Designing a minibinder against a bacterial OmpA-like domain

The target is a bacterial protein containing an OmpA-like domain, and the sequence used here may cover only one domain of it.

Target sequence: MIDLPADILFDFDKAILRADAEQSLRKAAELLGSYPTAPVKVNGHTDGKGSDAYNDPLSLRRAQAVATWLKKNSGRGSTVAGLGKRRPVADNANADGSDNPDGRQRNRRVEIVIQPAAPKAATQE

The binder is a 67-residue miniprotein that lays two helices against a site made of helix, loop and strand.

Starting binder sequence: SKYSDEEAYAKIKSFFTQIAEIIYLLFLVLEDDEEDEEADYINISQLKKQLKNLIKKLVSFLKELAQ

The predicted pose of the binder on its target:
């Protein structure tokens, strides 16, 4: 599993990759090279701000942008899902109810999931 | 009306911005020469569904403004 912070990939509320996102995406593509035949899924996530009706489509578009980049630049196909705010990895708010910007930043991410399959090395017979 | 001119403009701009993003992403997917047509079909179908839903929401909003 590879987590890419959305803030390095996209401008606020946008789903078109920033020009400087390429370095992070190339590192992700390099890691995928260790699993050349494994199916890949790309999941988009938002923080807890906003409605599901806004966040679900945004997260799907963001996942698609990353998936399209990987296909064009490494030949690796994938499927996409937009999970909106439903799968946080950190608290969006502190226990006292105040905002938690660091948690929200961790939740704003695109997740690249390598499905179960072992890479095959061709070095020994 | 229920919305100020500024609020209505902002919502319309947001709809068109999202529609433009979907059209661009569809262009990139359809331009690509690839072996994995099944994955592309699913991804294109999801983007087309989003586009349809956004257009329906935009039309609904415009009807609301006309009342």

At the outset, the binder's first helix meets the target's Lys14–Ile16 loop and its helical residues Arg61, Ala65 and Thr68. The second meets the target's Pro57, Leu60, Arg61, Gln64, Ser78 and Val80. Every structure and binding effect described here is computed, not measured. All changes are to the binder, and each design is compared with the parent sequence, meaning the best one so far.

Design 1. E21V appears in the prediction to compromise binding. The binder's Glu21, in the first helix, lies against target residues Lys14 to Ile16, hydrogen-bonds to the backbone of Ala15 and forms a salt bridge with Arg61. Valine can make neither polar bond, which probably explains the loss, although the variant cannot be placed reliably on the target. Glu21 stays.

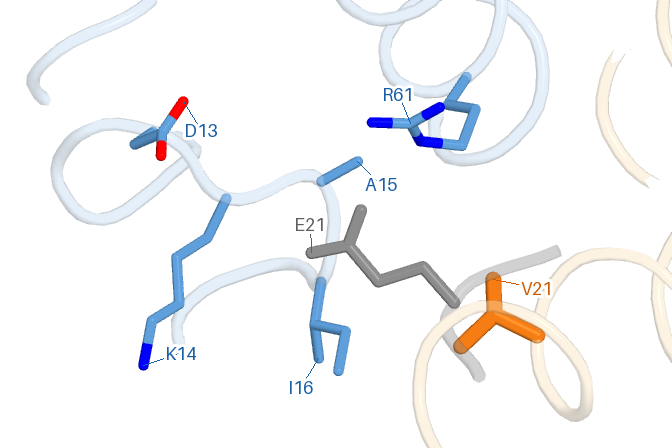
E21V beside target residues Lys14, Ala15, Ile16 and Arg61, with the old side chain gray, the new one orange and the target's residues blue. Dashes in these pictures mark polar contacts in a single prediction; the description keeps to bonds found in a majority of the models.

Design 2. For this binder, L25K, V29N and Q46M together are predicted to hinder binding. In the parent, Leu25 rests on the target's Ile16, Arg61 and Ala65, Val29 grazes Gln64 and Thr68, and Gln46, in the second helix, touches Leu60. A lysine near the positive Arg61 is a plausible problem, but the new pose is uncertain and no single change can be blamed. None is kept.

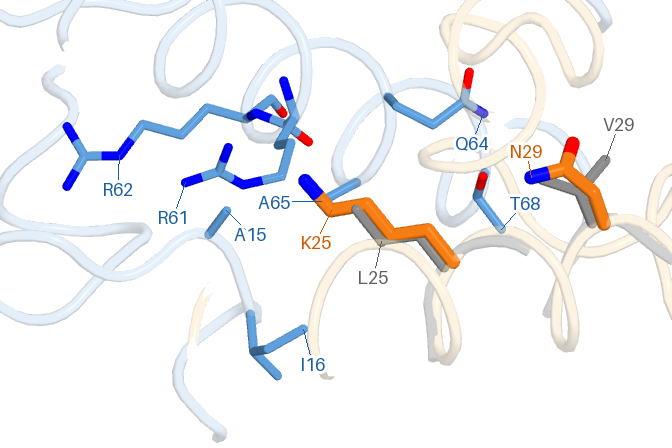
L25K and V29N overlaid on the parent's pose, with target residues including Ile16, Arg61, Gln64 and Thr68.

Design 3. Should the binder carry Q18R, E21D and E31L, its predicted affinity falls. In the parent's first helix, Gln18 lies against the target's Arg61 and Glu31 only brushes Lys72. Arginine at 18 could repel Arg61, while aspartate at 21 keeps the charge but may be too short for glutamate's bonds. Without a trustworthy pose these remain guesses, and the parent stands.

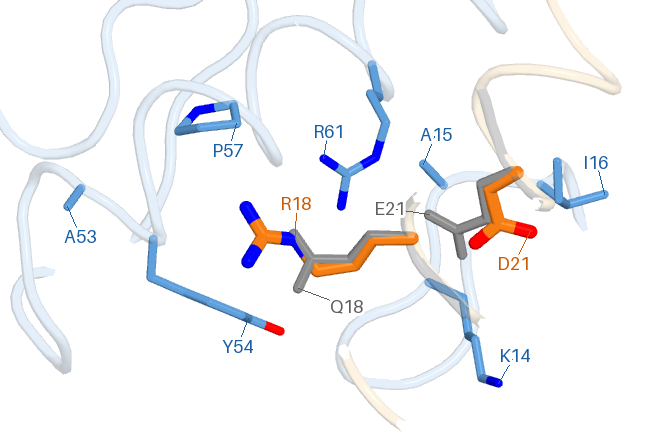
E21D and Q18R overlaid on the parent's pose, with target residues including Ala15, Tyr54 and Arg61.

Design 4. If E35S is made, the binder is expected to bind about equally well. Position 35 sits in the loop between the helices, and glutamate and serine alike make only glancing contact with the target's Lys71, so the charge seems to contribute little. The binder's Gln50 picks up a contact with the target's Leu60, but the parent is retained.

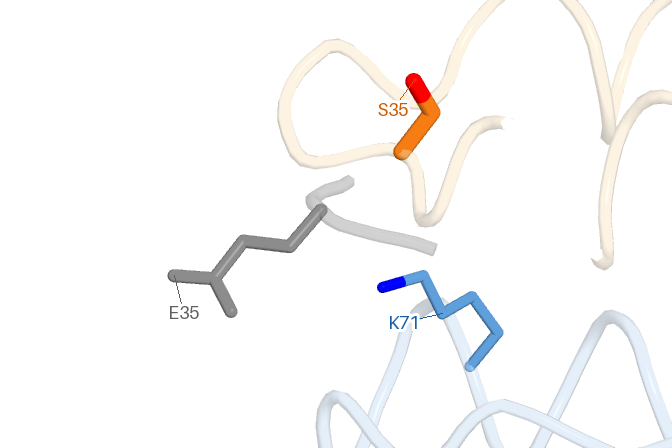
E35S near the target's Lys71, with the old binder overlaid on the new pose.

Design 5. With I22T, predicted binding improves greatly over the parent sequence. Ile22, in the first helix, presses on the target's Arg61, whereas threonine hardly reaches it. Elsewhere, the binder's Gln18 gains the target's Tyr54, Glu37 forms a salt bridge with Lys71, and Asn43 trades contact with Gln64 for Thr79. A smaller, more polar neighbor for Arg61 may let the whole binder settle better. I22T is carried forward.

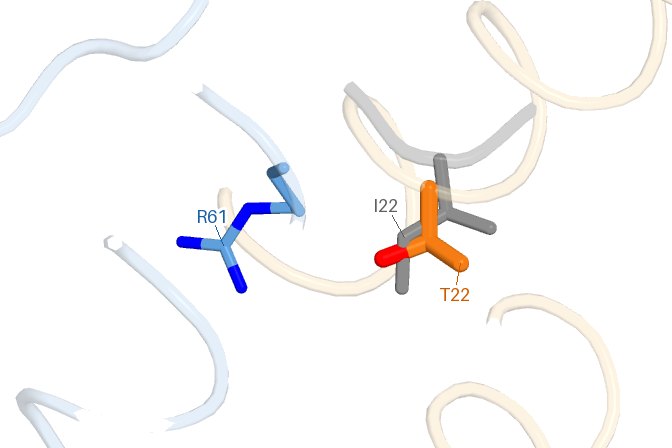
I22T beside the target's Arg61.

Design 6. E21L appears in the model to compromise binding severely, leaving no dependable pose. Leucine is closer to glutamate in size than valine is, yet it too cannot bond to the target's Ala15 backbone or pair with Arg61. Nonpolar bulk seems a poor substitute for those bonds, and Glu21 remains.

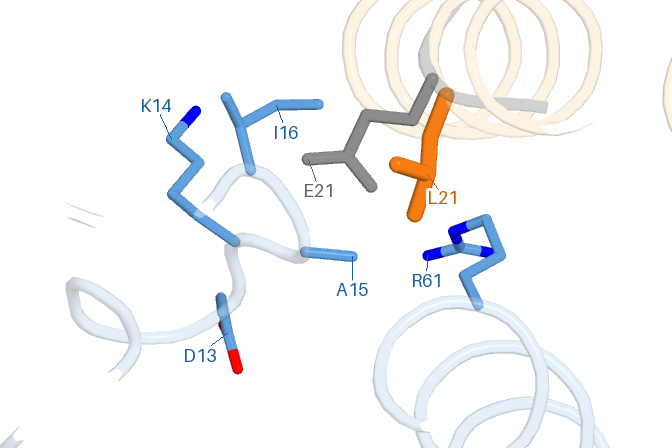
E21L overlaid on the parent's pose, with target residues including Lys14, Ala15, Ile16 and Arg61.

Design 7. N43Q, L47V and Q50E, all in the second helix, are together predicted to hinder binding greatly. The binder's Asn43 hydrogen-bonds to the target backbone at Ser78 and Val80, Leu47 leans on Gln64, and Gln50 hydrogen-bonds to Arg61 and the backbone of Pro57. Backbone bonds demand precise geometry: glutamine may overshoot at 43, and glutamate at 50 cannot donate a hydrogen bond. The pose is unreliable and the effects cannot be separated. All three are dropped.

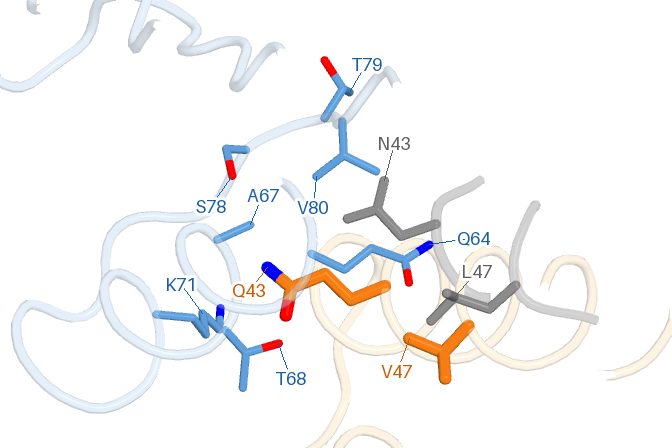
N43Q and L47V with target residues including Gln64, Ser78, Thr79 and Val80.

Design 8. Should the binder carry E35S, A39E and K57R, its modelled affinity rises. In the second helix, Ala39 touches only the target's Thr79, but Glu39 spans Gly77 to Thr79 and hydrogen-bonds to the Ser78 backbone. Arg57 packs against the target's Ala53 and bonds to its backbone, where lysine scarcely made contact. Ser35 just brushes Lys71, and the binder's Asp40 loses a salt bridge to that lysine. Since E35S alone looked neutral earlier, the two new backbone bonds are the likelier cause, though neither is tested separately. All three changes join the parent sequence.

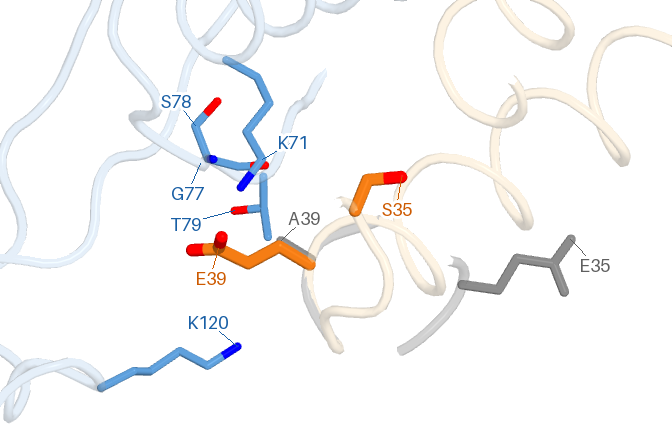
A39E and E35S with target residues including Lys71, Gly77, Ser78 and Thr79.

Design 9. If T22V, Y24R and Q50D are made, the binder is expected to bind far worse. Valine removes the hydroxyl at 22, arginine replaces a first-helix ring that rests on the target's Ile16, and aspartate lacks the reach and amide donor with which Gln50 engages Pro57 and Arg61. Any of these could matter, and no convincing pose emerges to tell them apart. The parent is unchanged.

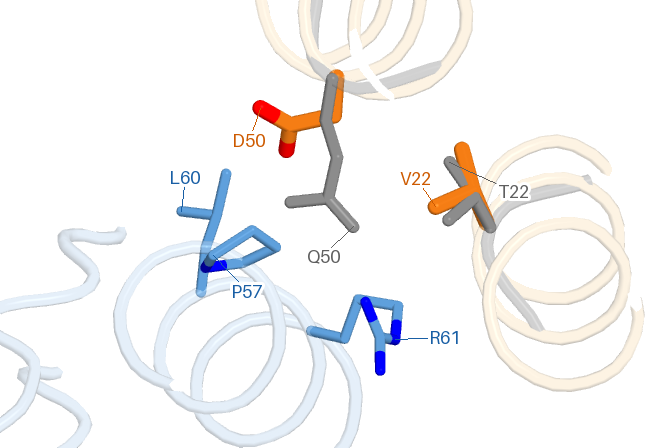
Q50D and T22V overlaid on the parent's pose, with target residues Pro57, Leu60 and Arg61.

Design 10. With V29L, computed binding improves over the parent sequence. Val29, in the first helix, only skims the target's Gln64 and Thr68, while the longer leucine packs against Gln64. It probably fills space that valine leaves open, and it is kept.

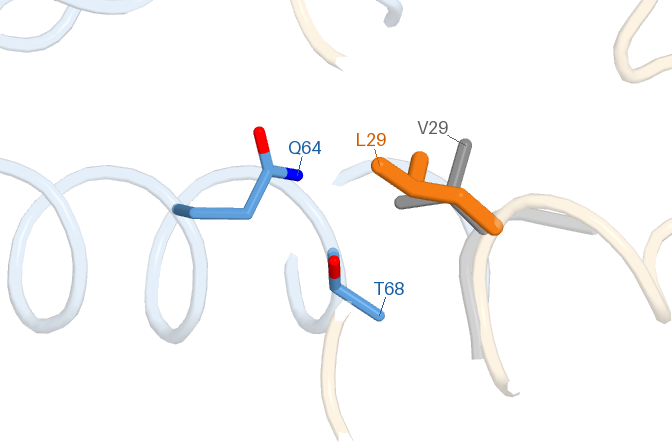
V29L beside the target's Gln64 and Thr68.

Design 11. Y24L appears to be neutral in the prediction. The binder's Tyr24 lies on the target's Ile16, and leucine makes only marginal contact there. The ring's packing therefore seems to add little, but with nothing gained, Tyr24 stays.

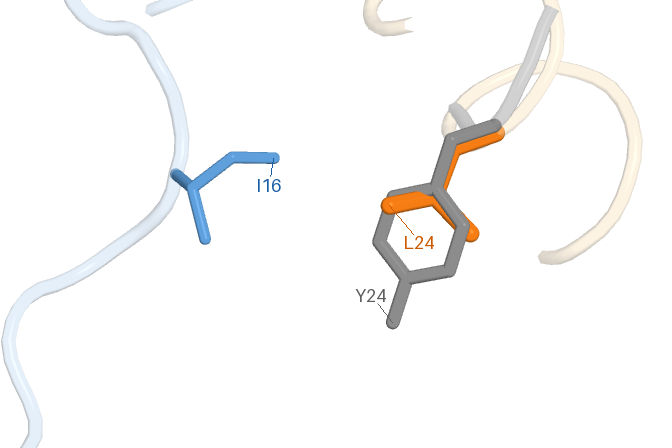
Y24L beside the target's Ile16.

Design 12. For this binder, L28A is predicted to be binding-neutral. Leu28, in the first helix, packs against the target's Thr68, while alanine only grazes Thr68 and Lys72. The binder's Leu47 also loses contact with the target's Leu60. Neither contact appears essential, and the parent keeps Leu28.

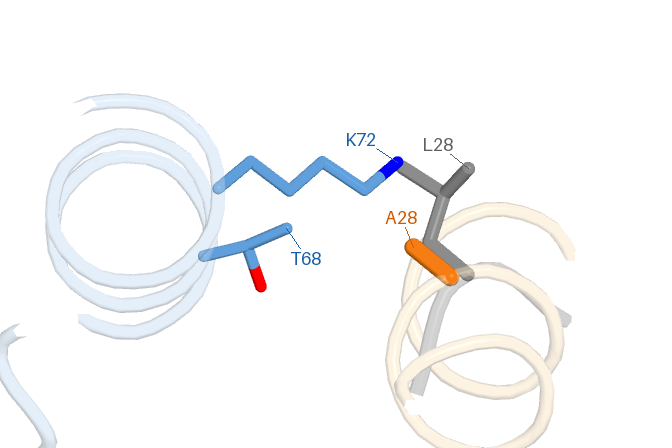
L28A near the target's Thr68 and Lys72.

Design 13. Should the binder carry L58F, its predicted affinity holds steady. Neither leucine nor phenylalanine at this second-helix position makes lasting contact with the target, so the larger ring presumably has nothing to add. The change is not adopted.

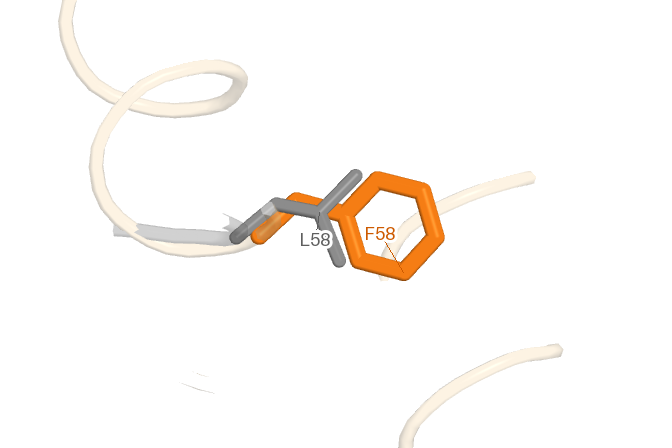
L58F, with no target residue close enough to be drawn.

Design 14. If D36L is made, the binder is expected to bind better. Neither side chain at this loop position touches the target consistently, so direct contact cannot explain the gain. Nearby, the binder's Glu31 gains a salt bridge with the target's Lys72 and Ser35 gains a backbone hydrogen bond to Lys71, while Leu47 loses contact with Leu60. Removing one charge from a very acidic loop may let it adopt a more useful shape. D36L is carried forward.

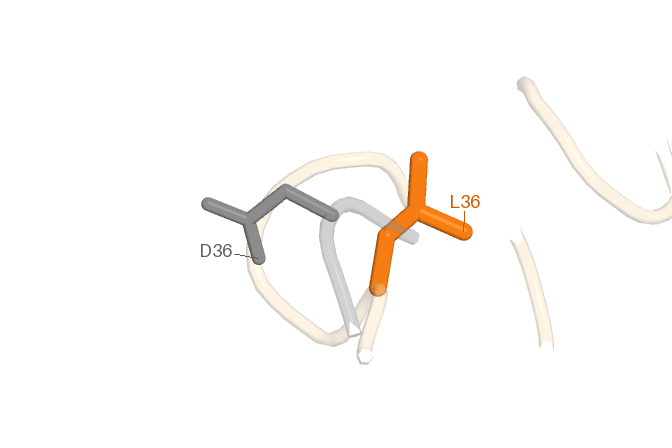
D36L, with no target residue near enough to be shown.

Design 15. With E21M, E39T and Q50D, modelled binding deteriorates sharply. The binder's Met21 still touches the target's Ala15, Ile16 and Arg61, but without the hydrogen bond or salt bridge. Thr39 touches Ser78 and Thr79 but loses Gly77 and the backbone bond. Asp50 lies on Pro57 and Leu60 with neither of glutamine's hydrogen bonds, and Tyr24 slips off Ile16. Much of the packing survives, which points to the lost polar bonds collectively. The parent stands.

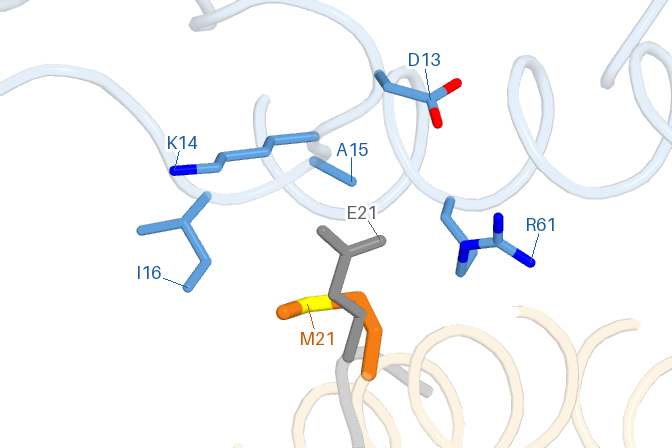
E21M with target residues including Lys14, Ala15, Ile16 and Arg61.

Design 16. L28A, L47Q and L54V together appear in the model to compromise binding. Ala28 gives up most contact with the target's Thr68 and Lys72, Gln47 still meets Gln64, and Val54 loses leucine's faint touch on Arg61. The binder's Asn43 gains Gln64 but loses its bond to the Val80 backbone, while Gln18 leaves Tyr54 and Gln46 leaves Leu60. As L28A alone looked neutral in an earlier parent, the two second-helix changes may be shifting the binder, though this is not isolated. None is kept.

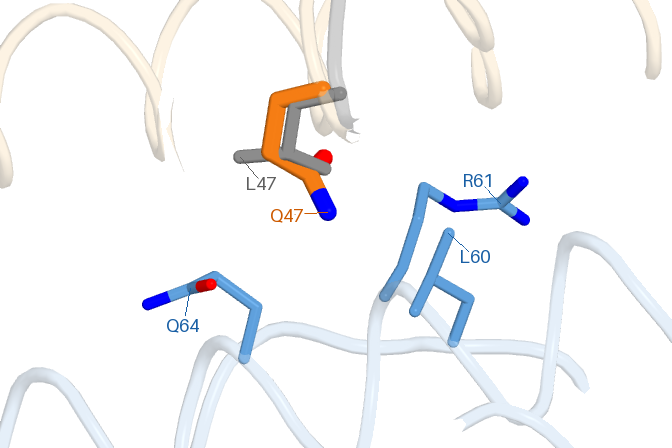
L47Q with target residues Leu60, Arg61 and Gln64.

The best overall is design 14, which carries I22T, V29L, E35S, D36L, A39E and K57R. It is predicted to bind far better than the starting binder, and its interface is modelled with confidence.

Final binder sequence: SKYSDEEAYAKIKSFFTQIAETIYLLFLLLEDDESLEEEDYINISQLKKQLKNLIKRLVSFLKELAQ

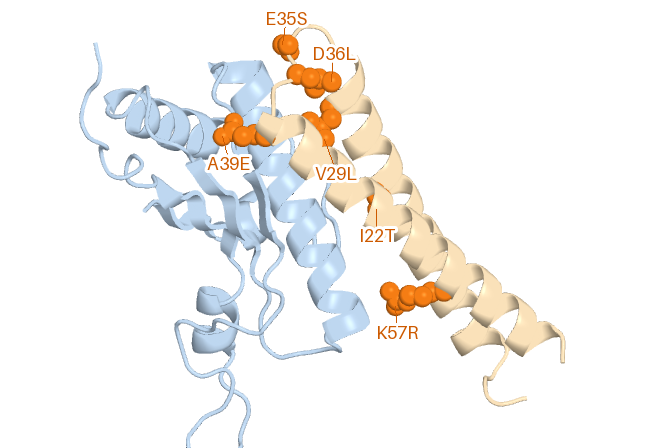
The final complex, with the target pale blue, the binder pale orange and the side chains that differ from the start shown as orange spheres.

For this target, the predictions favor well-placed polar bonds, many of them to its backbone. The clearest case is the binder's Glu21, which links the target's Ala15 and Arg61. They also favor Asn43 against Ser78 and Val80, Gln50 against Pro57 and Arg61, Glu39 against Ser78 and Arg57 against Ala53, although these were only changed in groups.

Around those bonds, the predictions favor a small polar threonine at binder position 22, leucine at 29 to reach the target's Gln64, and leucine over aspartate at 36. In the final model, the binder's Glu31 and Asp40 pair with the target's Lys72 and Lys71, and Leu25 and Leu47 supply packing. Binder positions 24, 28, 35 and 58 tolerate the single changes tried. The predictions argue against nonpolar residues at 21 and, more tentatively, against acids at 50, a longer side chain at 43 and added positive charge beside the target's Arg61.